Shaping a minibinder against the IS1415 transposase

The target is the transposase of insertion element IS1415 from Serinicoccus hydrothermalis, or possibly one domain of it. Its binding site consists of a beta strand, a neighboring helix and the loops around them. All structures and binding effects described here are computed predictions, not experimental measurements.

Target sequence: MGVEDKRSRVDEPHVGALNDLARSLRVRDGGVERFVPWFDPDSGGVAAQDLVLMETPGPRTVAVGDLGFSSEDNADPTAAALREARAGAGLARTAYLRCNVVPWPLVDIAGHRRPPLVADLDDARPALQELLSLLPDLELVVAVGAPRSRGSCGCSPQDRRVCPASPGSSGCRTRPRATRGGARRRGRG

The starting binder, 63 residues long: MDIEEEAERVFENVKIVYDEEDGILHIYGKLKGTDEFVEVYLLNPENPEEKVERILKILKKLR

In silico complex, binder last:
Amino acid sequence: MGVEDKRSRVDEPHVGALNDLARSLRVRDGGVERFVPWFDPDSGGVAAQDLVLMETPGPRTVAVGDLGFSSEDNADPTAAALREARAGAGLARTAYLRCNVVPWPLVDIAGHRRPPLVADLDDARPALQELLSLLPDLELVVAVGAPRSRGSCGCSPQDRRVCPASPGSSGCRTRPRATRGGARRRGRG
Amino acid sequence: MDIEEEAERVFENVKIVYDEEDGILHIYGKLKGTDEFVEVYLLNPENPEEKVERILKILKKLR
Repeated sequence: MGVEDKRSRVDEPHVGALNDLARSLRVRDGGVERFVPWFDPDSGGVAAQDLVLMETPGPRTVAVGDLGFSSEDNADPTAAALREARAGAGLARTAYLRCNVVPWPLVDIAGHRRPPLVADLDDARPALQELLSLLPDLELVVAVGAPRSRGSCGCSPQDRRVCPASPGSSGCRTRPRATRGGARRRGRG
Repeated sequence: MDIEEEAERVFENVKIVYDEEDGILHIYGKLKGTDEFVEVYLLNPENPEEKVERILKILKKLR
């Protein structure tokens, strides 16, 4: 499937609401635009039972602009690894949805990709809440590359439940406190 | 088929916690051989062993 073919299908019923969300996220407060990749029409879309969250869009995806998708078909090694792993495990492509916990790229002052900070996860939380509201059949969420020190130190696993961004999200169920990540809550102690 | 045993083959320092208030099962830890921290949430697990087994198989290939 070519990227132009995918681009022509971003409004198909199974991804239409997801890609309306993507469009809405591209406009920041104050009207400044930012990159947000499309949800993949070859995915499970709103019917997905599994959600795979990576951290942020990768630079190759950002570089292709309006043809950029959150997709296992992307040309980078991470996408290829996920495609092979899910196929080898028998996860149907139509059973899952891939995207990012922060839907937009994060760059430092020099313009280089940086990992999410707690503040970035907080900023992304409403988007994640809305995404989850669009997935009525969801049964499993996996988040890869969660912030090691801040996530382990600042939040209970319950506060980072399906929203690894931050505690207190109304769209993410919270409480009671889970056991500590790793051996203990190290950042608070 | 033992979720704990399979998770221990994939993660260092794995924690498996059931949250009784919202019915969510959490599995979290660091992927062996990497610095990647991973969290798995089972929101409404009708077939939890199958779901967990499959996601752990995927994560094992990603490390």

The binder's third strand pairs with the target's backbone from Glu139 to Gly145, while its second helix lies against the target helix spanning Ala81 to Ala89. Each variant is made from the best design so far, the incumbent, and compared with it.

Do Y41F and L43I strengthen binding to the target? On the binder's third strand, Tyr41 touches target Val141 and Val162, and Leu43 touches target Leu138, Glu139 and Val162. Yes, the pair is predicted to strengthen binding, and this variant becomes the incumbent. Both positions keep their backbone hydrogen bonds as the binder shifts. Both leave target Val162, and Phe41 meets target Arg160. Dropping a hydroxyl may suit these largely nonpolar surroundings, and beta-branched isoleucine favors strands, but neither substitution can be credited alone.

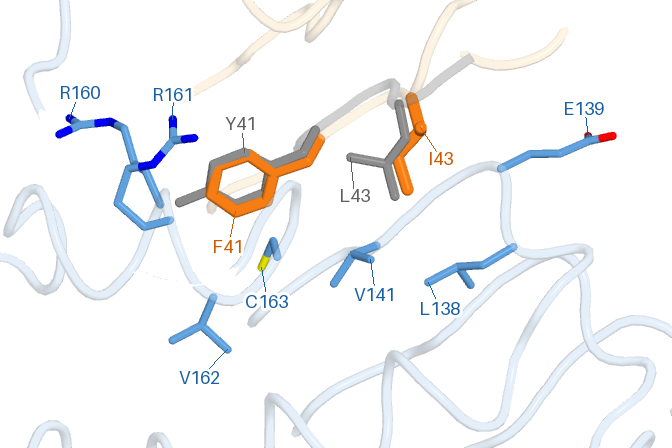
Y41F and L43I, with old side chains in gray, new ones in orange, and target residues including Leu138, Glu139, Val141 and Val162 in blue. The close-ups each come from a single predicted structure, whose polar contacts are dashed; the description keeps to bonds found in a majority of the models.

What happens to binding with D22N, E36M and F37M? In the incumbent, loop residue Asp22 has no stable partner, loop residue Glu36 rests on target Val144 near target Glu55, and strand residue Phe37 makes a backbone hydrogen bond with target Gly145. Predicted binding goes up, so all three substitutions carry forward. Met36 and Met37 keep the packing and the backbone bond, while Asn22 stays free. Relief of the repulsion between binder Glu36 and target Glu55 is a plausible reason, though it is not tested separately.

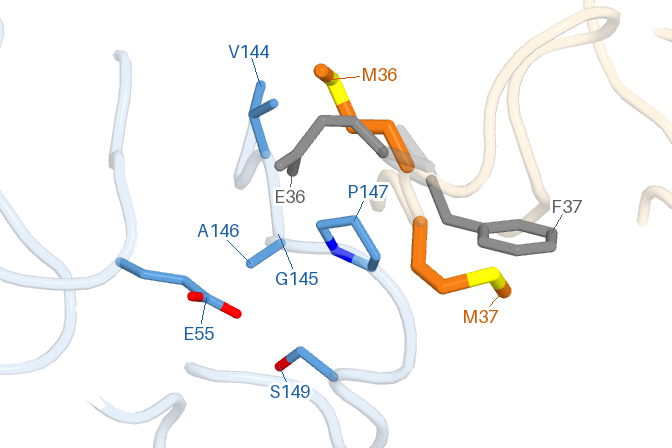
E36M and F37M beside target Glu55, Val144, Gly145 and Ala146.

Is binding preserved with K57R and I58V? On the binder's second helix, Lys57 touches target Ala89 and hydrogen-bonds to the backbone of Gly88, while Ile58 nestles among target Ala85, Arg86, Ala89 and Leu91. No, it is predicted to be greatly reduced. Arg57 bonds to the backbone of target Ala89 instead, and Val58 no longer reaches target Arg86 or Leu91. Valine is a carbon smaller than isoleucine and may underfill this hollow, although the arginine could also contribute.

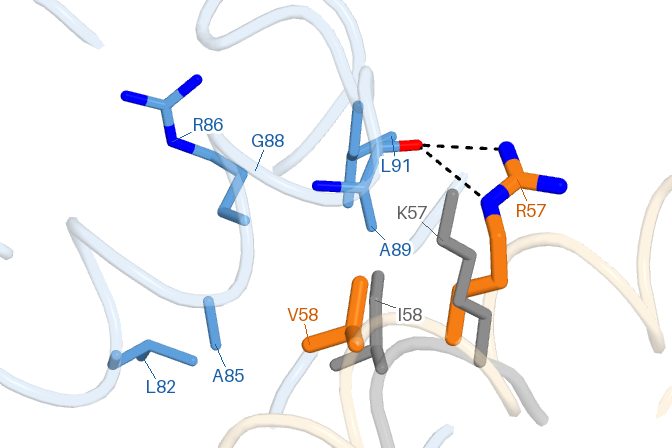
K57R and I58V against target Ala85, Arg86, Gly88, Ala89 and Leu91.

Do F41W, L59I and K61R strengthen binding? Binder Phe41 now lies against target Val141, Cys155 and Val162. On the binder's helix, Leu59 grazes target Val142 and Lys61 touches target Ala85. No, modelled binding gets much weaker. Ile59 sits more firmly on Val142 and Arg61 keeps Ala85, but Trp41 loses Val162, and binder Lys57 loses its hydrogen bond. The bulky indole may fit the strand site poorly and displace the binder.

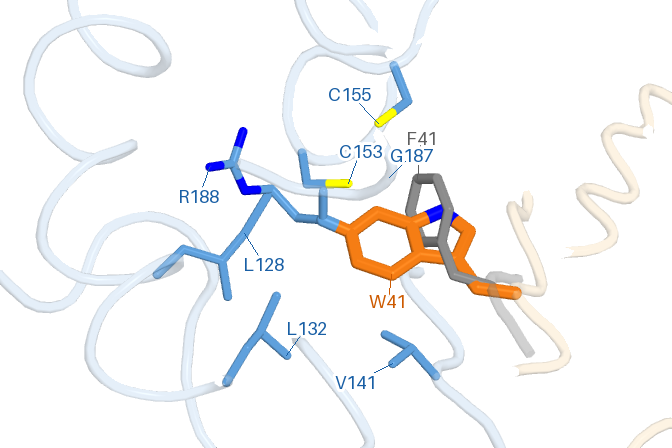
F41W with target Leu128, Leu132, Val141, Cys153 and Cys155.

What happens to binding with V40I and K61G? Binder Val40, on the pairing strand, contacts target Leu140 and Val142, and Lys61 leans on target Ala85. Binding is expected to stay put, and the incumbent stands. Ile40 keeps the same partners, Gly61 only brushes Ala85, and binder Leu62 loses that contact. This suggests some room at position 40 and some tolerance at the end of the helix.

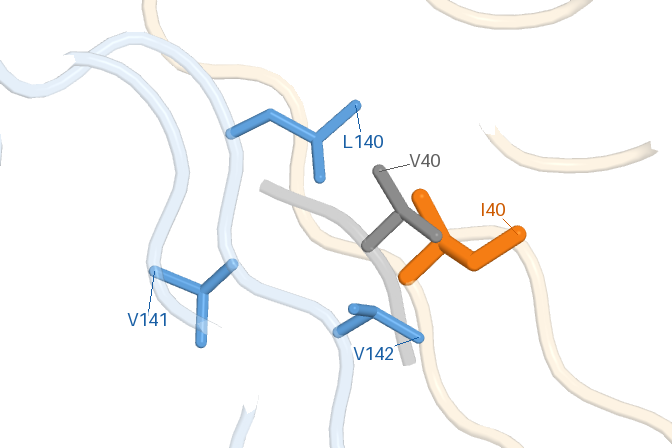
V40I next to target Leu140, Val141 and Val142.

Is binding preserved with I58V and K60D? Binder Ile58 fills the hollow beside the target helix, while nearby Lys60 has no lasting target contact. No, predicted binding is reduced. Val58 again keeps target Ala85 and Ala89 but loses Arg86 and Leu91. Poorer packing is a likely cause, though aspartate is also a weak helix former.

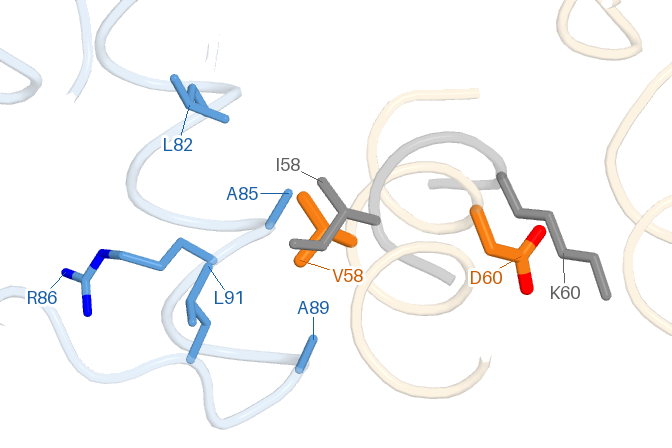
I58V and K60D with target Leu82, Ala85, Arg86, Ala89 and Leu91.

Do M36D, I43V and L62R strengthen binding? Binder Met36 covers target Val144, Ile43 touches target Leu138 and Glu139, and Leu62, near the helix end, touches target Ala81 and Ala85. No, computed binding gets far weaker. Asp36 and Arg62 make only glancing contacts, and Val43 keeps its backbone bond but loses its packing. Stripping nonpolar contact from several places while adding charges near target Val144 probably explains the drop.

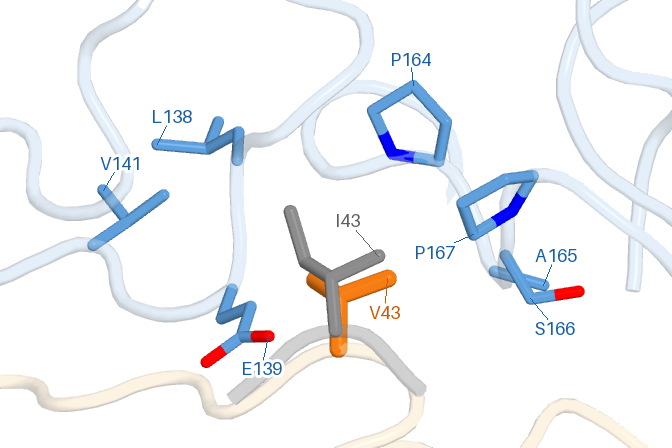
I43V near target Leu138, Glu139, Val141 and Pro164.

What happens to binding with F41V, I43H and K61W? Binder Phe41 and Ile43 pair with target Val141 and Glu139 and pack around them, while Lys61 meets target Ala85. Predicted binding goes down sharply. The binder cannot be placed reliably on the target, so there are no new contacts to interpret. Making one strand side chain smaller and another more polar may undermine the pairing, but that is conjecture.

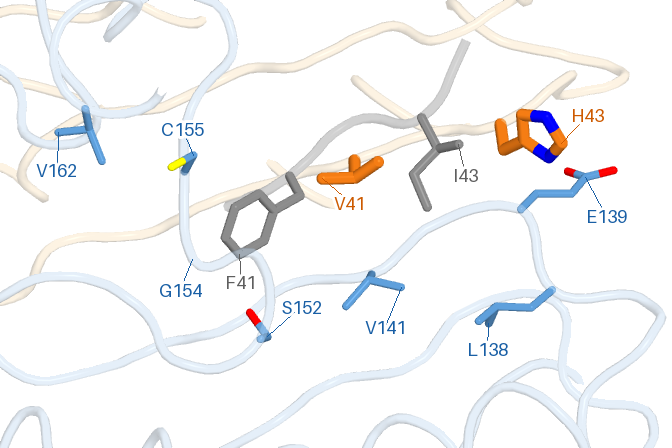
F41V and I43H with target Leu138, Glu139, Val141, Cys155 and Val162.

Is binding preserved with Y18L, N22W and E39Y? Tyr18, on the binder's first strand, grazes target Cys172, and Asn22 is free. Binder Glu39 pairs with target Ala143, touches Ser152 and hydrogen-bonds to the backbone of Cys153. No, it is predicted to be reduced. Leu18 has no stable contact, while Trp22 gains target Arg173 and Thr174. Tyr39 keeps the strand pairing and touches Cys153, but loses that residue's hydrogen bond and the Ser152 contact. The added packing may not repay the lost polar interaction.

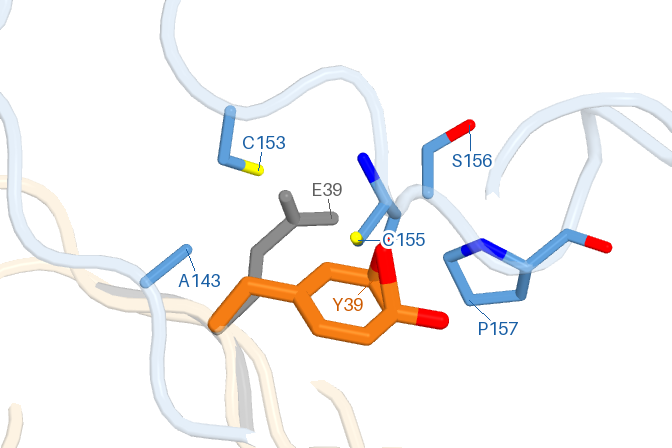
E39Y near target Ala143, Cys153 and Cys155, with the old binder overlaid on the new pose.

Do E12D and I58V strengthen binding? Glu12 sits in a binder loop with no regular partner, whereas Ile58 reaches from target Ala85 across to Leu91. No, modelled binding gets weaker. Asp12 remains unengaged, and Val58 gives up target Arg86 and Leu91. With such a mild companion substitution, the shorter side chain at 58 is the likeliest cause.

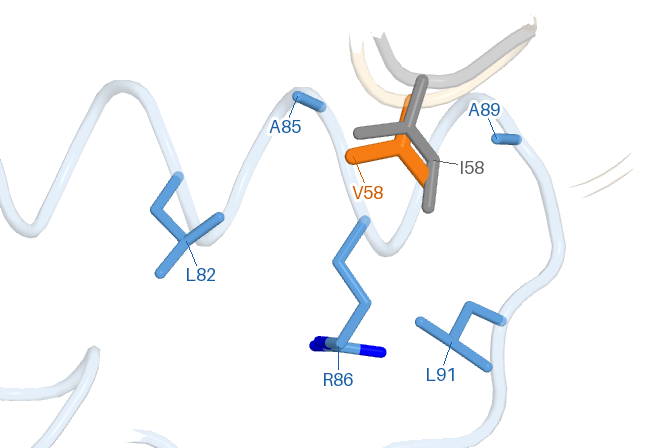
I58V facing target Leu82, Ala85, Arg86, Ala89 and Leu91.

What happens to binding with V40L and I58W? Binder Val40 rests on target Leu140 and Val142, and Ile58 sits against the target helix. Binding is predicted to fall steeply. Trp58 reaches further, to target Val52, Leu82 and Val142, but loses Leu91, and Leu40 loses target Leu140. Touching more residues need not mean fitting better: the large ring may wedge the helices apart, and leucine may suit the strand less than valine does.

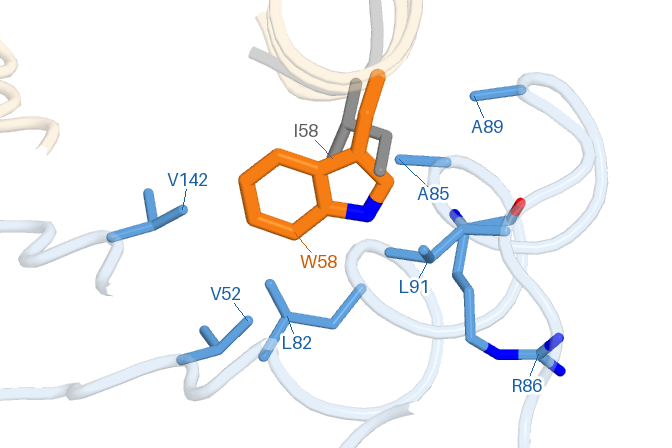
I58W among target Val52, Leu82, Ala85, Arg86, Ala89, Leu91 and Val142.

Is binding preserved with V38I, V40A and I58V? On the binder's strand, Val38 touches target Val144 and Val40 touches target Leu140 and Val142, while Ile58 occupies its hollow. No, computed binding is greatly reduced. Ile38 holds its contact, but Ala40 scarcely reaches the target strand and Val58 retains only target Ala85. Binder Lys51 loses its salt bridge to target Asp50, although binder Arg54 gains one to target Glu139. Shrinking side chains on both strand and helix probably loosens the interface core.

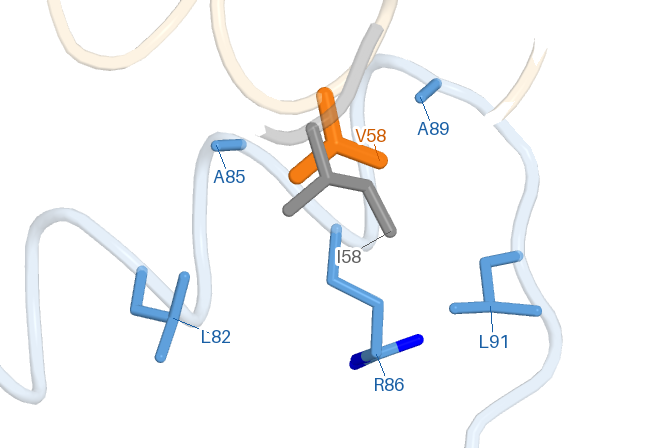
I58V shown with target Ala85, Arg86, Ala89 and Leu91.

Do E4R, D35G and I58V strengthen binding? Glu4, on the binder's first helix, skims target Arg180, loop residue Asp35 touches target Pro147, and Ile58 contacts the target helix and Leu91. No, predicted binding gets much weaker. Arg4 has no stable partner, Gly35 hardly meets Pro147, and Val58 loses target Ala89 and Leu91. The bridge from binder Lys51 to target Asp50 also goes. The charge reversal and a more flexible loop may compound the poorer packing.

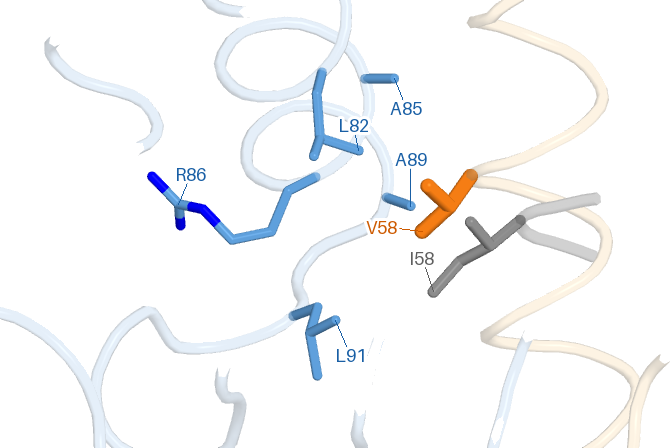
I58V alongside target Leu82, Ala85, Arg86, Ala89 and Leu91.

What happens to binding with E6M and N44D? Neither Glu6, on the binder's first helix, nor Asn44, just past its pairing strand, contacts the target consistently. Binding is expected to stay about the same, and the incumbent is kept. Binder Leu59 settles onto target Val142, but neither new side chain engages the target, which probably explains the lack of effect.

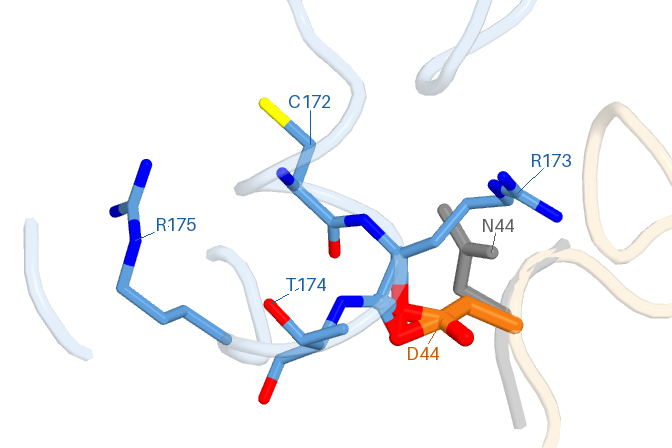
N44D with target Cys172, Arg173, Thr174 and Arg175, the old binder overlaid on the new pose.

Is binding preserved with E4K, D35A and L42I? Binder Glu4 lightly touches target Arg180, Asp35 rests on target Pro147, and strand residue Leu42 lies against target Leu140. No, modelled binding is reduced. Lys4 finds no partner, and Ala35 and Ile42 make only faint contacts. Binder Val40, Lys51 and Arg54 also lose their holds on target Leu140, Asp50 and Leu91, respectively. The altered branching at 42 may disturb this cluster, though the other substitutions could share the blame.

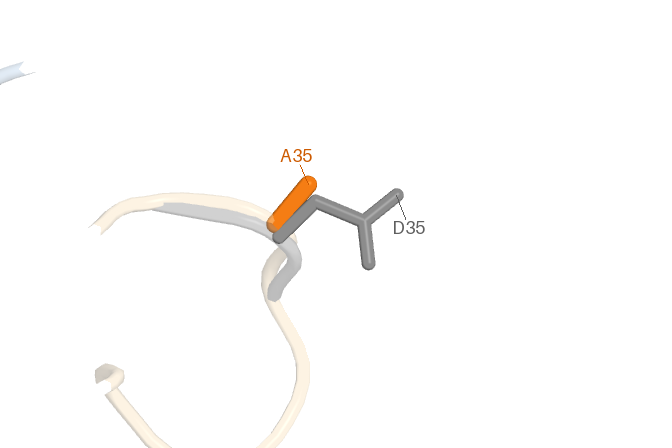
D35A, with the old binder overlaid on the new pose and no target residue close enough to draw.

Do E20L, M37L and L59V strengthen binding? Binder loop residue Glu20 grazes target Gly171, Met37 pairs with target Gly145, and Leu59 brushes target Val142. No, predicted binding stays about the same, and the incumbent remains. Leu20 is unengaged, Leu37 keeps the backbone bond and adds contact with target Arg148, and Val59 stays marginal. Binder Lys57 loses its bond to target Gly88, which suggests that this bond is dispensable.

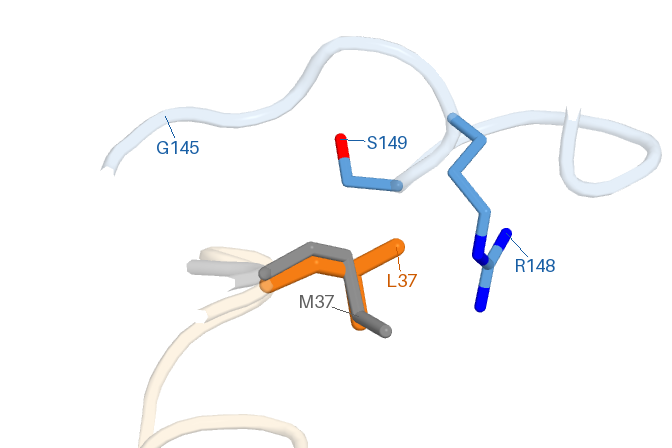
M37L beside target Gly145, Arg148 and Ser149.

The best design overall is the second variant, carrying D22N, E36M, F37M, Y41F and L43I. It is predicted to bind better than the starting design, and its interface is modelled with confidence.

Final sequence: MDIEEEAERVFENVKIVYDEENGILHIYGKLKGTDMMVEVFLINPENPEEKVERILKILKKLR

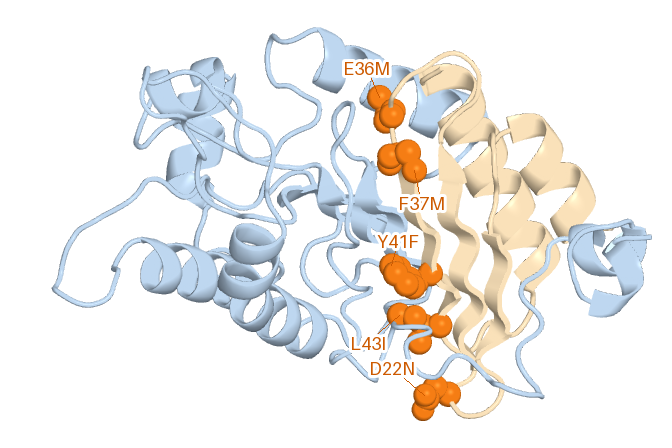
The whole final complex, with the target in pale blue, the binder in pale orange and side chains that differ from the start as orange spheres.

The predictions favor a binder strand whose positions 37, 39, 41 and 43 make backbone hydrogen bonds with target Gly145, Ala143, Val141 and Glu139. Its side chains do best when mostly nonpolar and closely sized: valine at 38, valine or isoleucine at 40, phenylalanine at 41, leucine at 42 and isoleucine at 43. Binder Glu39 adds a hydrogen bond to target Cys153, and uncharged methionine at 36 appears to suit the neighborhood of target Val144 and Glu55.

On the binder's helix, the predictions favor isoleucine at 58, since every variant with valine or tryptophan there fares worse, albeit always with other substitutions. Binder Ile55 covers target Leu140 and Val142, and binder Lys51 and Arg54 form salt bridges with target Asp50, though these positions are never varied. Binder positions 6, 20, 44, 59 and 61 tolerate at least some change. The things to avoid appear to be resizing 41 or 58, shrinking 40 or 43, placing an acid at 36, and trading nonpolar contacts such as those of binder Leu62 for charge.